Designing a minibinder against a Ruminococcus flagellin N-methylase

The chemical problem at this site is how to cover an acidic, loop-rich surface while also fitting the leucines and aromatic rings among its charges. Burying a carboxylate costs it its water, so a binder generally has to offer a polar partner in return.

The target is a flagellin N-methylase from Ruminococcus, possibly just one domain of it: MLRKILSPETCAACRLCCGFDCTDTWEFPVLPQETVEAMHRMGVSPKLVPAGEEQTFAAPPLRGEELFFCPMLCETGCTMGSEKPFDCKVWPFRMMRDLAGNVRVAVAGYCPGMERYTDEQLETFLAEEGLGKLLLAYAAEHPAHVKPYSKEYRFLNV

The starting design is a 78-residue minibinder: NPRERMEFFLLKMKRKFYARLFKEPHPNRKEIEKKYEKIEKKYRELLEKNIDNKEKRREIYREFREAVEELREKAEAQ

A model of the two together, with the target as the first chain:
């Protein structure tokens, strides 16, 4: 899906999306039940809290002092492989509310893998791959995955 | 290990700060970057001095966040 613009090898070396800023608990991925079951099969049973009708990681007591690292992250990257939750499969794209309350597609401004592309190039990619429509349709079906507004993200036209 | 965690933290915070402030061109970008690097150097040294003291590092991380937030607020007012 994203391999044309962001290689799995680049993500495995970078890993910035897998060290969460606990002051922004919305950065934690939403975990569908099938993802939780897959993590359990891999021997990982993290503490979870509700995210709408789904789940997400419970923030550790060290809120805001340091990063919370995803329990599925290892030295070679994410151990989930093809069983990654939707939020992780579509990174660095997010479904995000703008200040007017509309759900839009956004890209993380801090993702190093996206520095080489202009917003027009990313918008072209989203259109040609049908990913923009997929993201918005998924957000309509799964509202827990919609993120609150963040200035660290840039909205893209879909 | 705590050194790897420190490097990861400092990198992520810097990239988040730049993504937020320099989404649009900023007339004082070079001055702000210089101030950020000064803050980062100070707190990197403090974290390294306390590499074996997790509780002290937590305090240092909190102070770093406060310093960066103050810089961000001043920069956004410009």
């Amino acid at each position: 899906m994203l391999r044309k613009i962001l290689s799995p090898e680049t993500c495995a070396a970078c890993r910035l999306c897998c060290g969460f800023d606990c002051t922004d608990t919305w950065e934690f991925p939403v975990l569908p039940q099938e993802t939780v079951e897959a993590m359990h099969r891999m021997g990982v049973s993290p503490k979870l809290v509700p995210a709408g009708e789904e789940q997400t990681f419970a923030a550790p007591p060290l809120r805001g002092e340091e990063l919370f690292f995803c329990p599925m992250l290892c030295e070679t990257g994410c151990t989930m492989g093809s069983e990654k939750p939707f939020d992780c499969k579509v990174w660095p794209f997010r479904m995000m509310r703008d200040l007017a309350g509309n759900v839009r597609v956004a890209v993380a401004g801090y993702c190093p893998g996206m520095e080489r592309y202009t917003d027009e190039q990313l918008e072209t990619f989203l259109a040609e791959e049908g990913l923009g429509k997929l993201l918005l349709a998924y957000a309509a079906e799964h509202p827990a995955h919609v993120k609150p507004y963040s200035k660290e993200y840039r909205f893209l036209n879909v | 290990n705590p050194r790897e965690r420190m490097e990861f933290f400092l990198l992520k915070m810097k990239r988040k700060f730049y993504a937020r402030l320099f989404k649009e061109p900023h007339p004082n970008r070079k001055e702000i970057e210089k101030k950020y690097e000064k803050i980062e150097k100070k707190y990197r040294e403090l974290l390294e001095k306390n590499i074996d003291n997790k509780e002290k590092r937590r305090e240092i991380y909190r102070e770093f966040r406060e310093a960066v937030e103050e810089l961000r607020e001043k920069a956004e007012a410009q």

The binder lays helix 1 across the site, with further contacts from the following loop and helix 3. All structures and outcomes here come from a structural model, so they are plausible predictions that no experiment has checked. Each variant is built on and compared with the incumbent, the best design so far. Swaps are always in the binder, and target residues are identified as such.

1. R65Y+E76D is predicted to impair binding. In helix 3, R65 makes a salt bridge with target D21 and a hydrogen bond to the backbone of target G64, whereas tyrosine reaches only D21, bonding to its backbone. The shorter D76 loses the salt bridge to target K151. Binder K12 also loses its pairing with target E27, and neither swap can be singled out as the cause. The starting design stays.

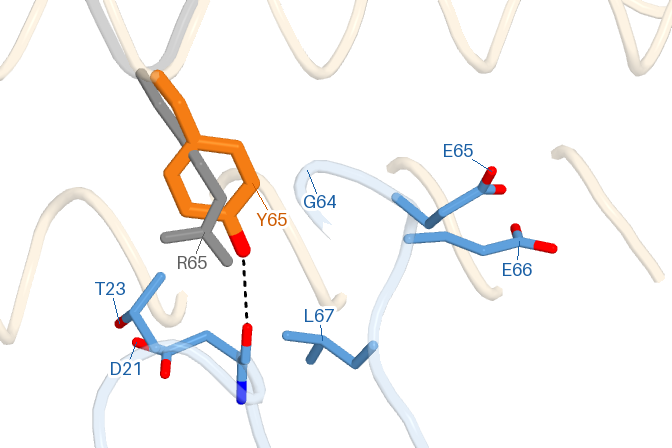
R65Y near target D21 and G64, with the old side chain in gray, the new one in orange and target residues in blue. Throughout, dashed lines are the polar contacts of just the one model drawn; a bond that most other predictions lack is treated as absent in the text.

2. With A19K, predicted affinity decreases sharply. A19, in helix 1, rests its methyl group against target G109 and Y110. The lysine variant has no reliable modelled pose, so its contacts can't be read, but a long side chain probably lacks room where the helix runs so close to the target.

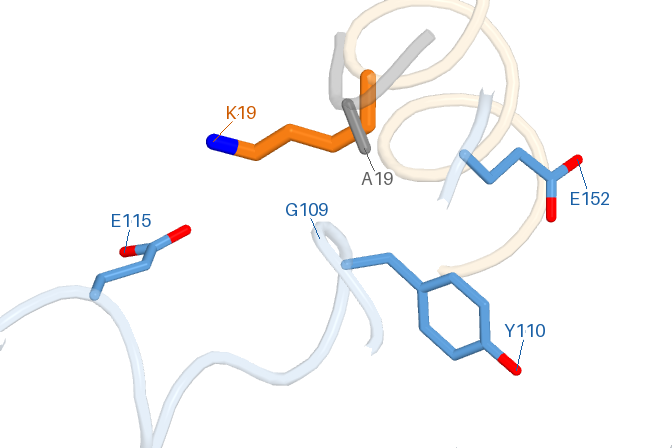
A19K beside target G109, Y110, E115 and E152.

3. K12W+R15V comes out behind in the prediction. In helix 1, K12 bonds to the backbone of target L16 and G19 and pairs with target E27, while R15 bonds to the backbone of target Y110 and pairs with target E115. Tryptophan adds packing against target F20 and D21 but keeps only the G19 bond, and valine offers packing alone. The added nonpolar contact seems a poor trade for two salt bridges, though the swaps aren't separated here.

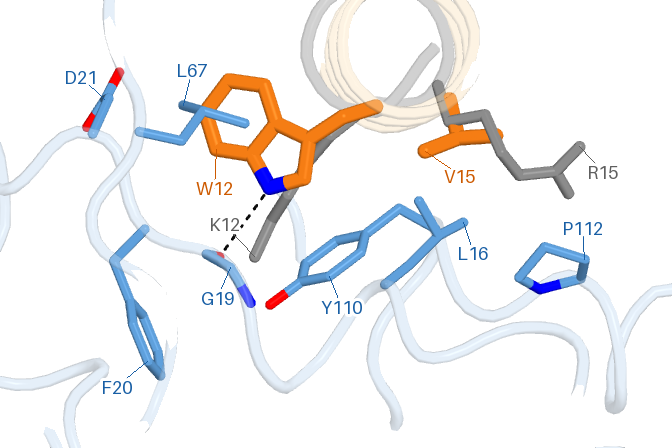
K12W and R15V among target L16, G19, F20, D21, Y110 and P112.

4. R15Y alone is expected to reduce affinity. Tyrosine keeps the packing on target Y110 and P112 and adds target L16. However, the salt bridge to target E115 becomes a hydrogen bond, and the bond to the Y110 backbone disappears. Arginine likely suits this spot because it combines a stem that packs with a charged tip.

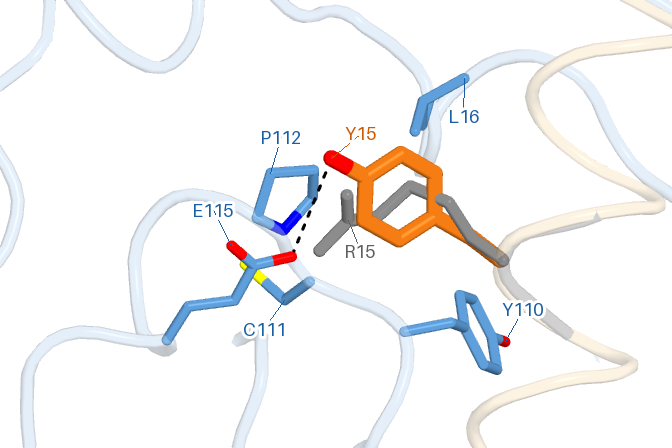
R15Y next to target L16, Y110, P112 and E115.

5. R5F+R65E is predicted to be strongly deleterious. In the incumbent, R5 of helix 1 lies against target F69, and R65 pairs with target D21. The variant can't be placed with confidence, so there are no new contacts to compare. Repulsion between the new glutamate and target D21, E65 and E66 is plausible, but the phenylalanine may contribute too.

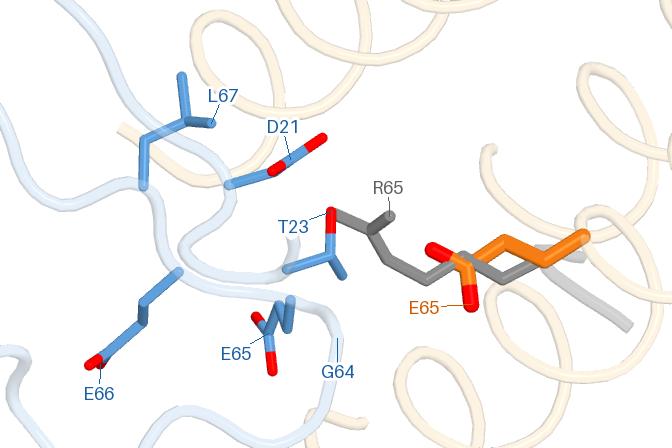
R65E near target D21, E65 and E66.

6. For Y61K+R65S, predicted affinity decreases. Y61, in helix 3, lies against target E65 and E66. Lysine touches only E66 and forms no salt bridge there, while serine at 65 makes no lasting contact. Binder F9 and K12 also come away from target L67. The whole grip on this target loop appears to loosen, with the share of each swap unknown.

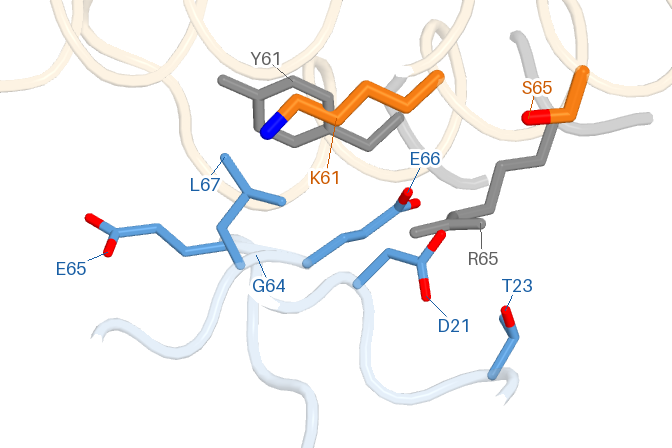
Y61K and R65S facing target D21, G64, E65, E66 and L67.

7. F9W is predicted to impair binding. F9, in helix 1, packs against target E66 and L67, but the larger indole keeps only L67. Binder K12 loses its contact with that leucine, and binder K16 its salt bridge to target D21. The extra bulk may shift how the helix sits.

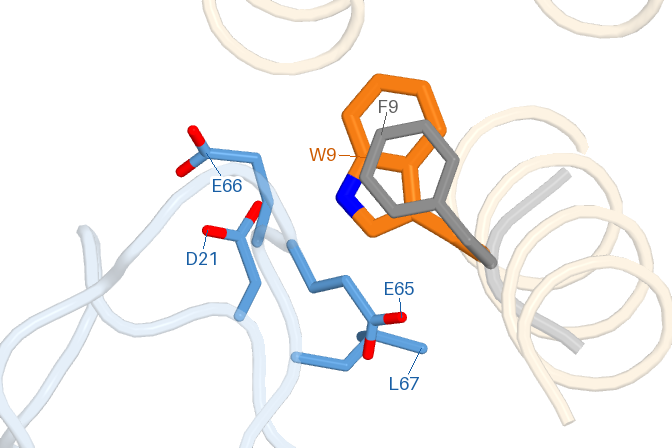
F9W beside target D21, E66 and L67.

8. L11Q+K23H comes out ahead in the prediction and becomes the incumbent. Q11, in helix 1, packs on target L16 just as leucine does. In the loop, H23 keeps the lysine's bond to the backbone of target Y153 and its contact with target R154, and packs on target K151 instead of bonding to its backbone. A mostly neutral histidine may be more comfortable between two basic residues. Binder A19 gains contact with target E152, while the salt bridges from binder K12 to target E27 and binder K16 to target D21 drop out. The contacts don't clearly explain the gain or assign it to either swap.

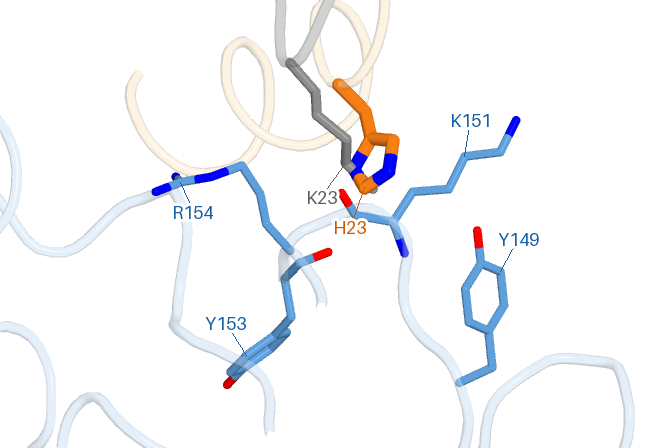
K23H alongside target K151, Y153 and R154.

9. K16Y is expected to reduce affinity. In the incumbent, K16 reaches from helix 1 to form salt bridges with target E27 and E152. Tyrosine hydrogen bonds to target D24 and E27 and still packs on target Y110, while binder R20 picks up a salt bridge to E152. Even so, a neutral hydroxyl is apparently a weak substitute for a cation among these carboxylates.

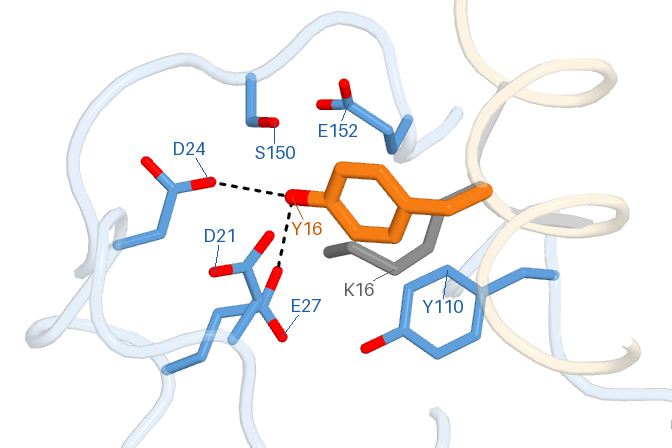
K16Y among target D21, D24, E27, Y110 and E152.

10. R65H is predicted to be neutral, so the incumbent stays. Histidine gives up the salt bridge to target D21 and finds no stable partner. Elsewhere, binder R5 gains a bond to the backbone of target L67, and binder K12 stops touching that residue. The R65 salt bridge thus looks dispensable here, which cautions against blaming its loss alone for variants 1, 5 and 6.

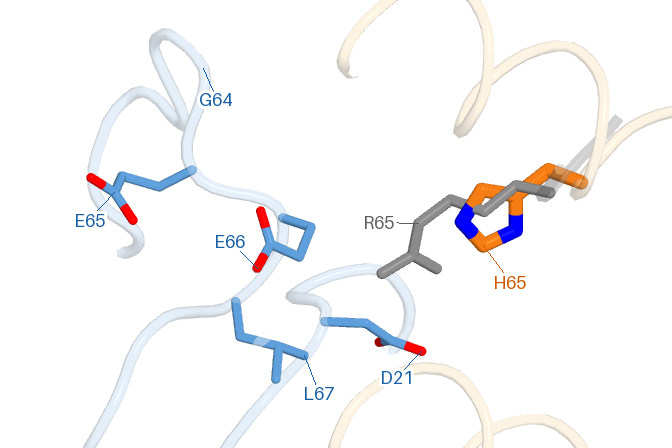
R65H near target D21, G64, E65 and E66.

11. F8Y leaves predicted affinity about the same and is not kept. F8, in helix 1, packs against target R15, L16, G19, L67 and F69, of which tyrosine retains only R15 and F69. Meanwhile, binder K12 regains its salt bridge to target E27, and binder K16 touches target D21 again. The gains and losses may simply cancel.

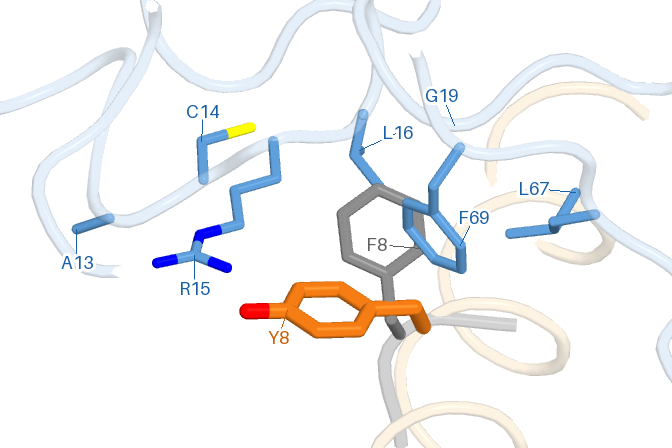
F8Y beside target R15, L16, G19, L67 and F69.

12. F8V is predicted to improve binding and becomes the incumbent, carrying L11Q+K23H with it. Valine still packs on target R15, L16 and F69 but no longer reaches G19 or L67. Binder K12 again pairs with target E27, and binder K16 recovers its salt bridge to target D21, although binder A19 leaves target Y110. A compact side chain may let the lysines settle in while keeping the L16 contact that tyrosine loses.

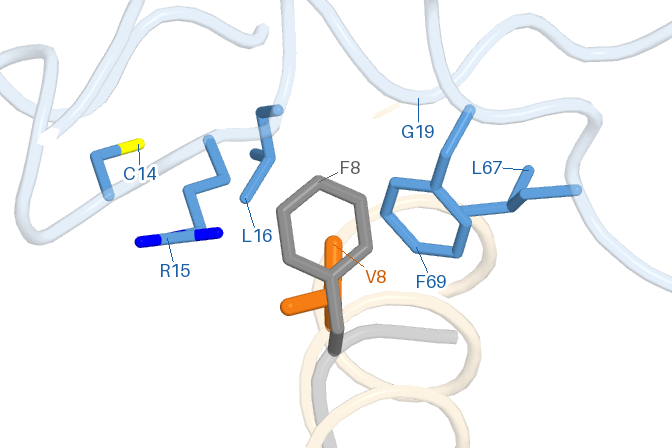
F8V against target R15, L16, G19, L67 and F69.

13. M13I makes no appreciable difference in the prediction. M13, in helix 1, leans on target D21, which the shorter, branched isoleucine only grazes. That contact between a nonpolar side chain and an acidic residue is probably worth little. The incumbent keeps its methionine.

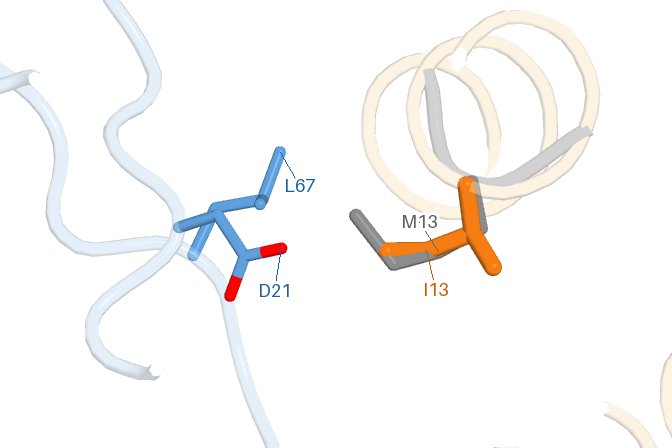
M13I near target D21 and L67.

14. K12R+A19V comes out far behind in the prediction. Arginine keeps the backbone bonds to target L16 and G19 and the salt bridge to target E27, and adds one to target D21, but leaves target Y110. Valine touches Y110 as well as the alanine's partners, target G109 and E152. Binder M13 and K16 both lose D21. Arginine may be displacing K16, or valine may be crowding the helix, but the contacts alone don't account for so large a drop.

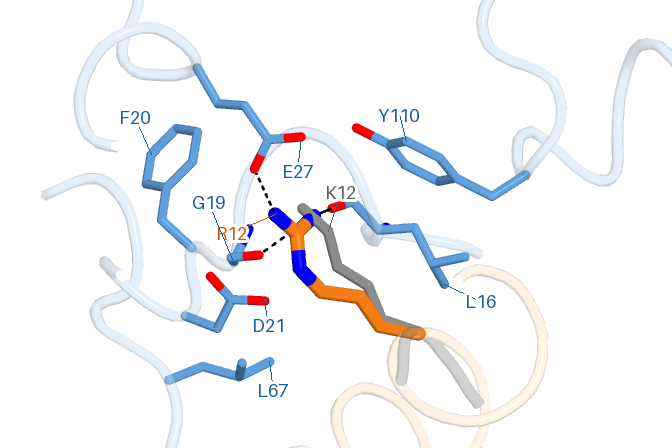
K12R among target L16, G19, D21, E27, L67 and Y110.

15. K12V is predicted to be deleterious. Valine preserves the packing on target L16 and L67 but can supply neither the two backbone bonds nor the salt bridge to target E27. Binder K16 also loses its bridges to target D21 and D24. The reach and amino group of K12 seem to support the polar network around it.

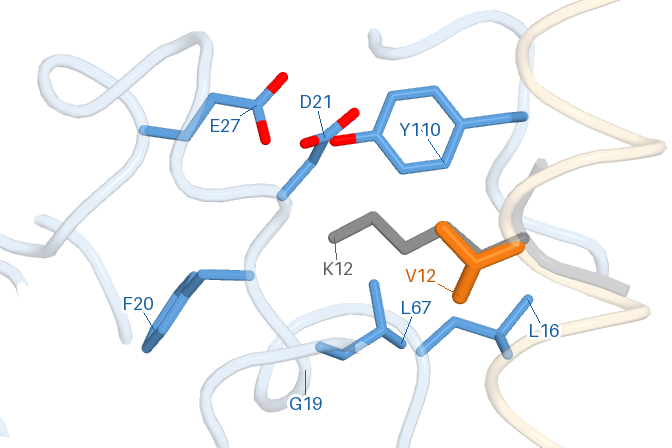
K12V facing target L16, G19, D21, E27 and L67.

16. Predicted affinity decreases with K16E. In this incumbent, K16 pairs with target D21, D24, E27 and E152. Glutamate still packs on target Y110 and E152, but it forms none of those bridges and brings a negative charge close to D21, E27 and E152. Together with K16Y, this points to a need for positive charge here.

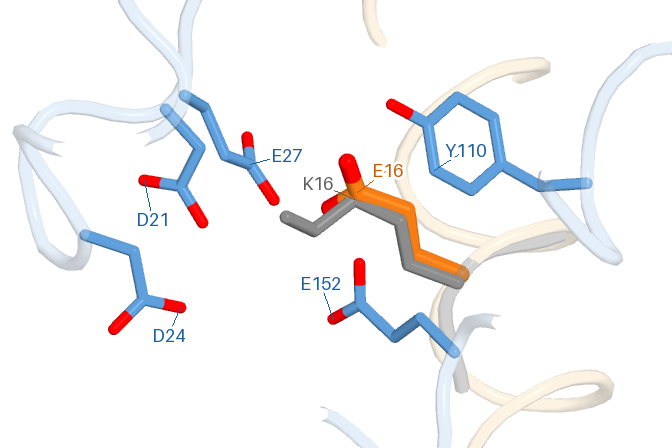
K16E among target D21, D24, E27, Y110 and E152.

17. A19N is expected to reduce affinity. Asparagine gains a hydrogen bond to the backbone of target G109 but loses the alanine's contact with target E152, and binder H23 loses its bond to the backbone of target Y153. As with A19K, the likely problem is size, and the new bond doesn't appear to make up for it.

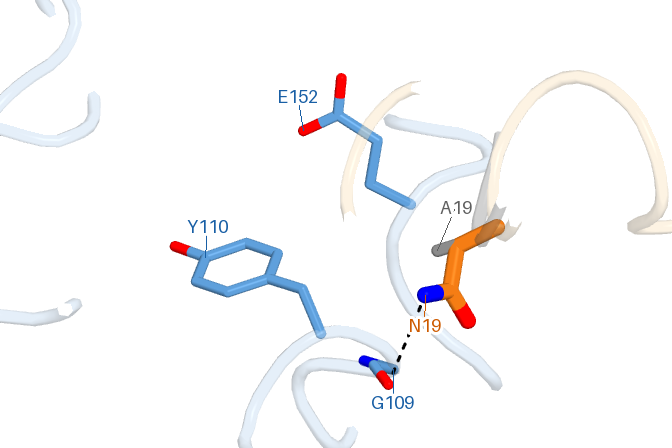
A19N beside target G109, Y110 and E152.

The best design overall is variant 12, which carries F8V+L11Q+K23H. It comes out far ahead of the starting design in the prediction, and its interface is modelled with confidence.

Its sequence is: NPRERMEVFLQKMKRKFYARLFHEPHPNRKEIEKKYEKIEKKYRELLEKNIDNKEKRREIYREFREAVEELREKAEAQ

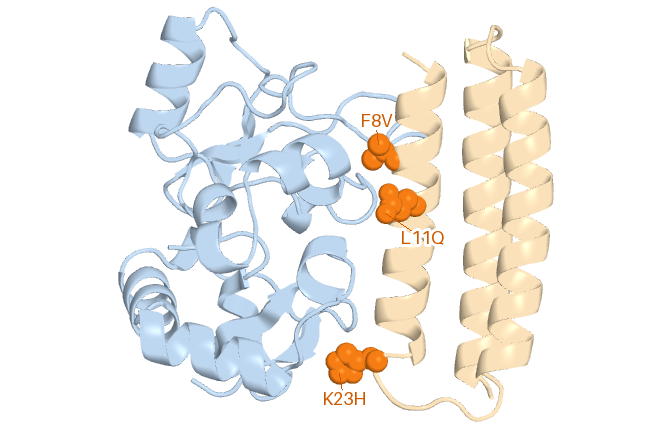
The whole final complex, with the target in pale blue, the binder in pale orange and the side chains that differ from the start as orange spheres.

So what does this target want? The predictions favor three cations on binder helix 1: K12 for target E27 and the backbone of target L16 and G19, R15 for target E115, and K16 for the cluster of target D21, D24, E27 and E152. Around them, they favor modest bulk, with valine at 8 against target L16 and F69, phenylalanine rather than tryptophan at 9 against target L67, and alanine at 19 against target G109. Q11 and H23 are favored as a pair, their separate worth unknown.

On helix 3, Y61 and R65 cover the target loop from G64 to E66, though position 65 tolerates histidine, much as position 13 tolerates isoleucine. The changes to avoid, by these predictions, are neutral replacements for the three cations, an acid at 16, and larger side chains at 9 or 19, even when they offer an extra hydrogen bond.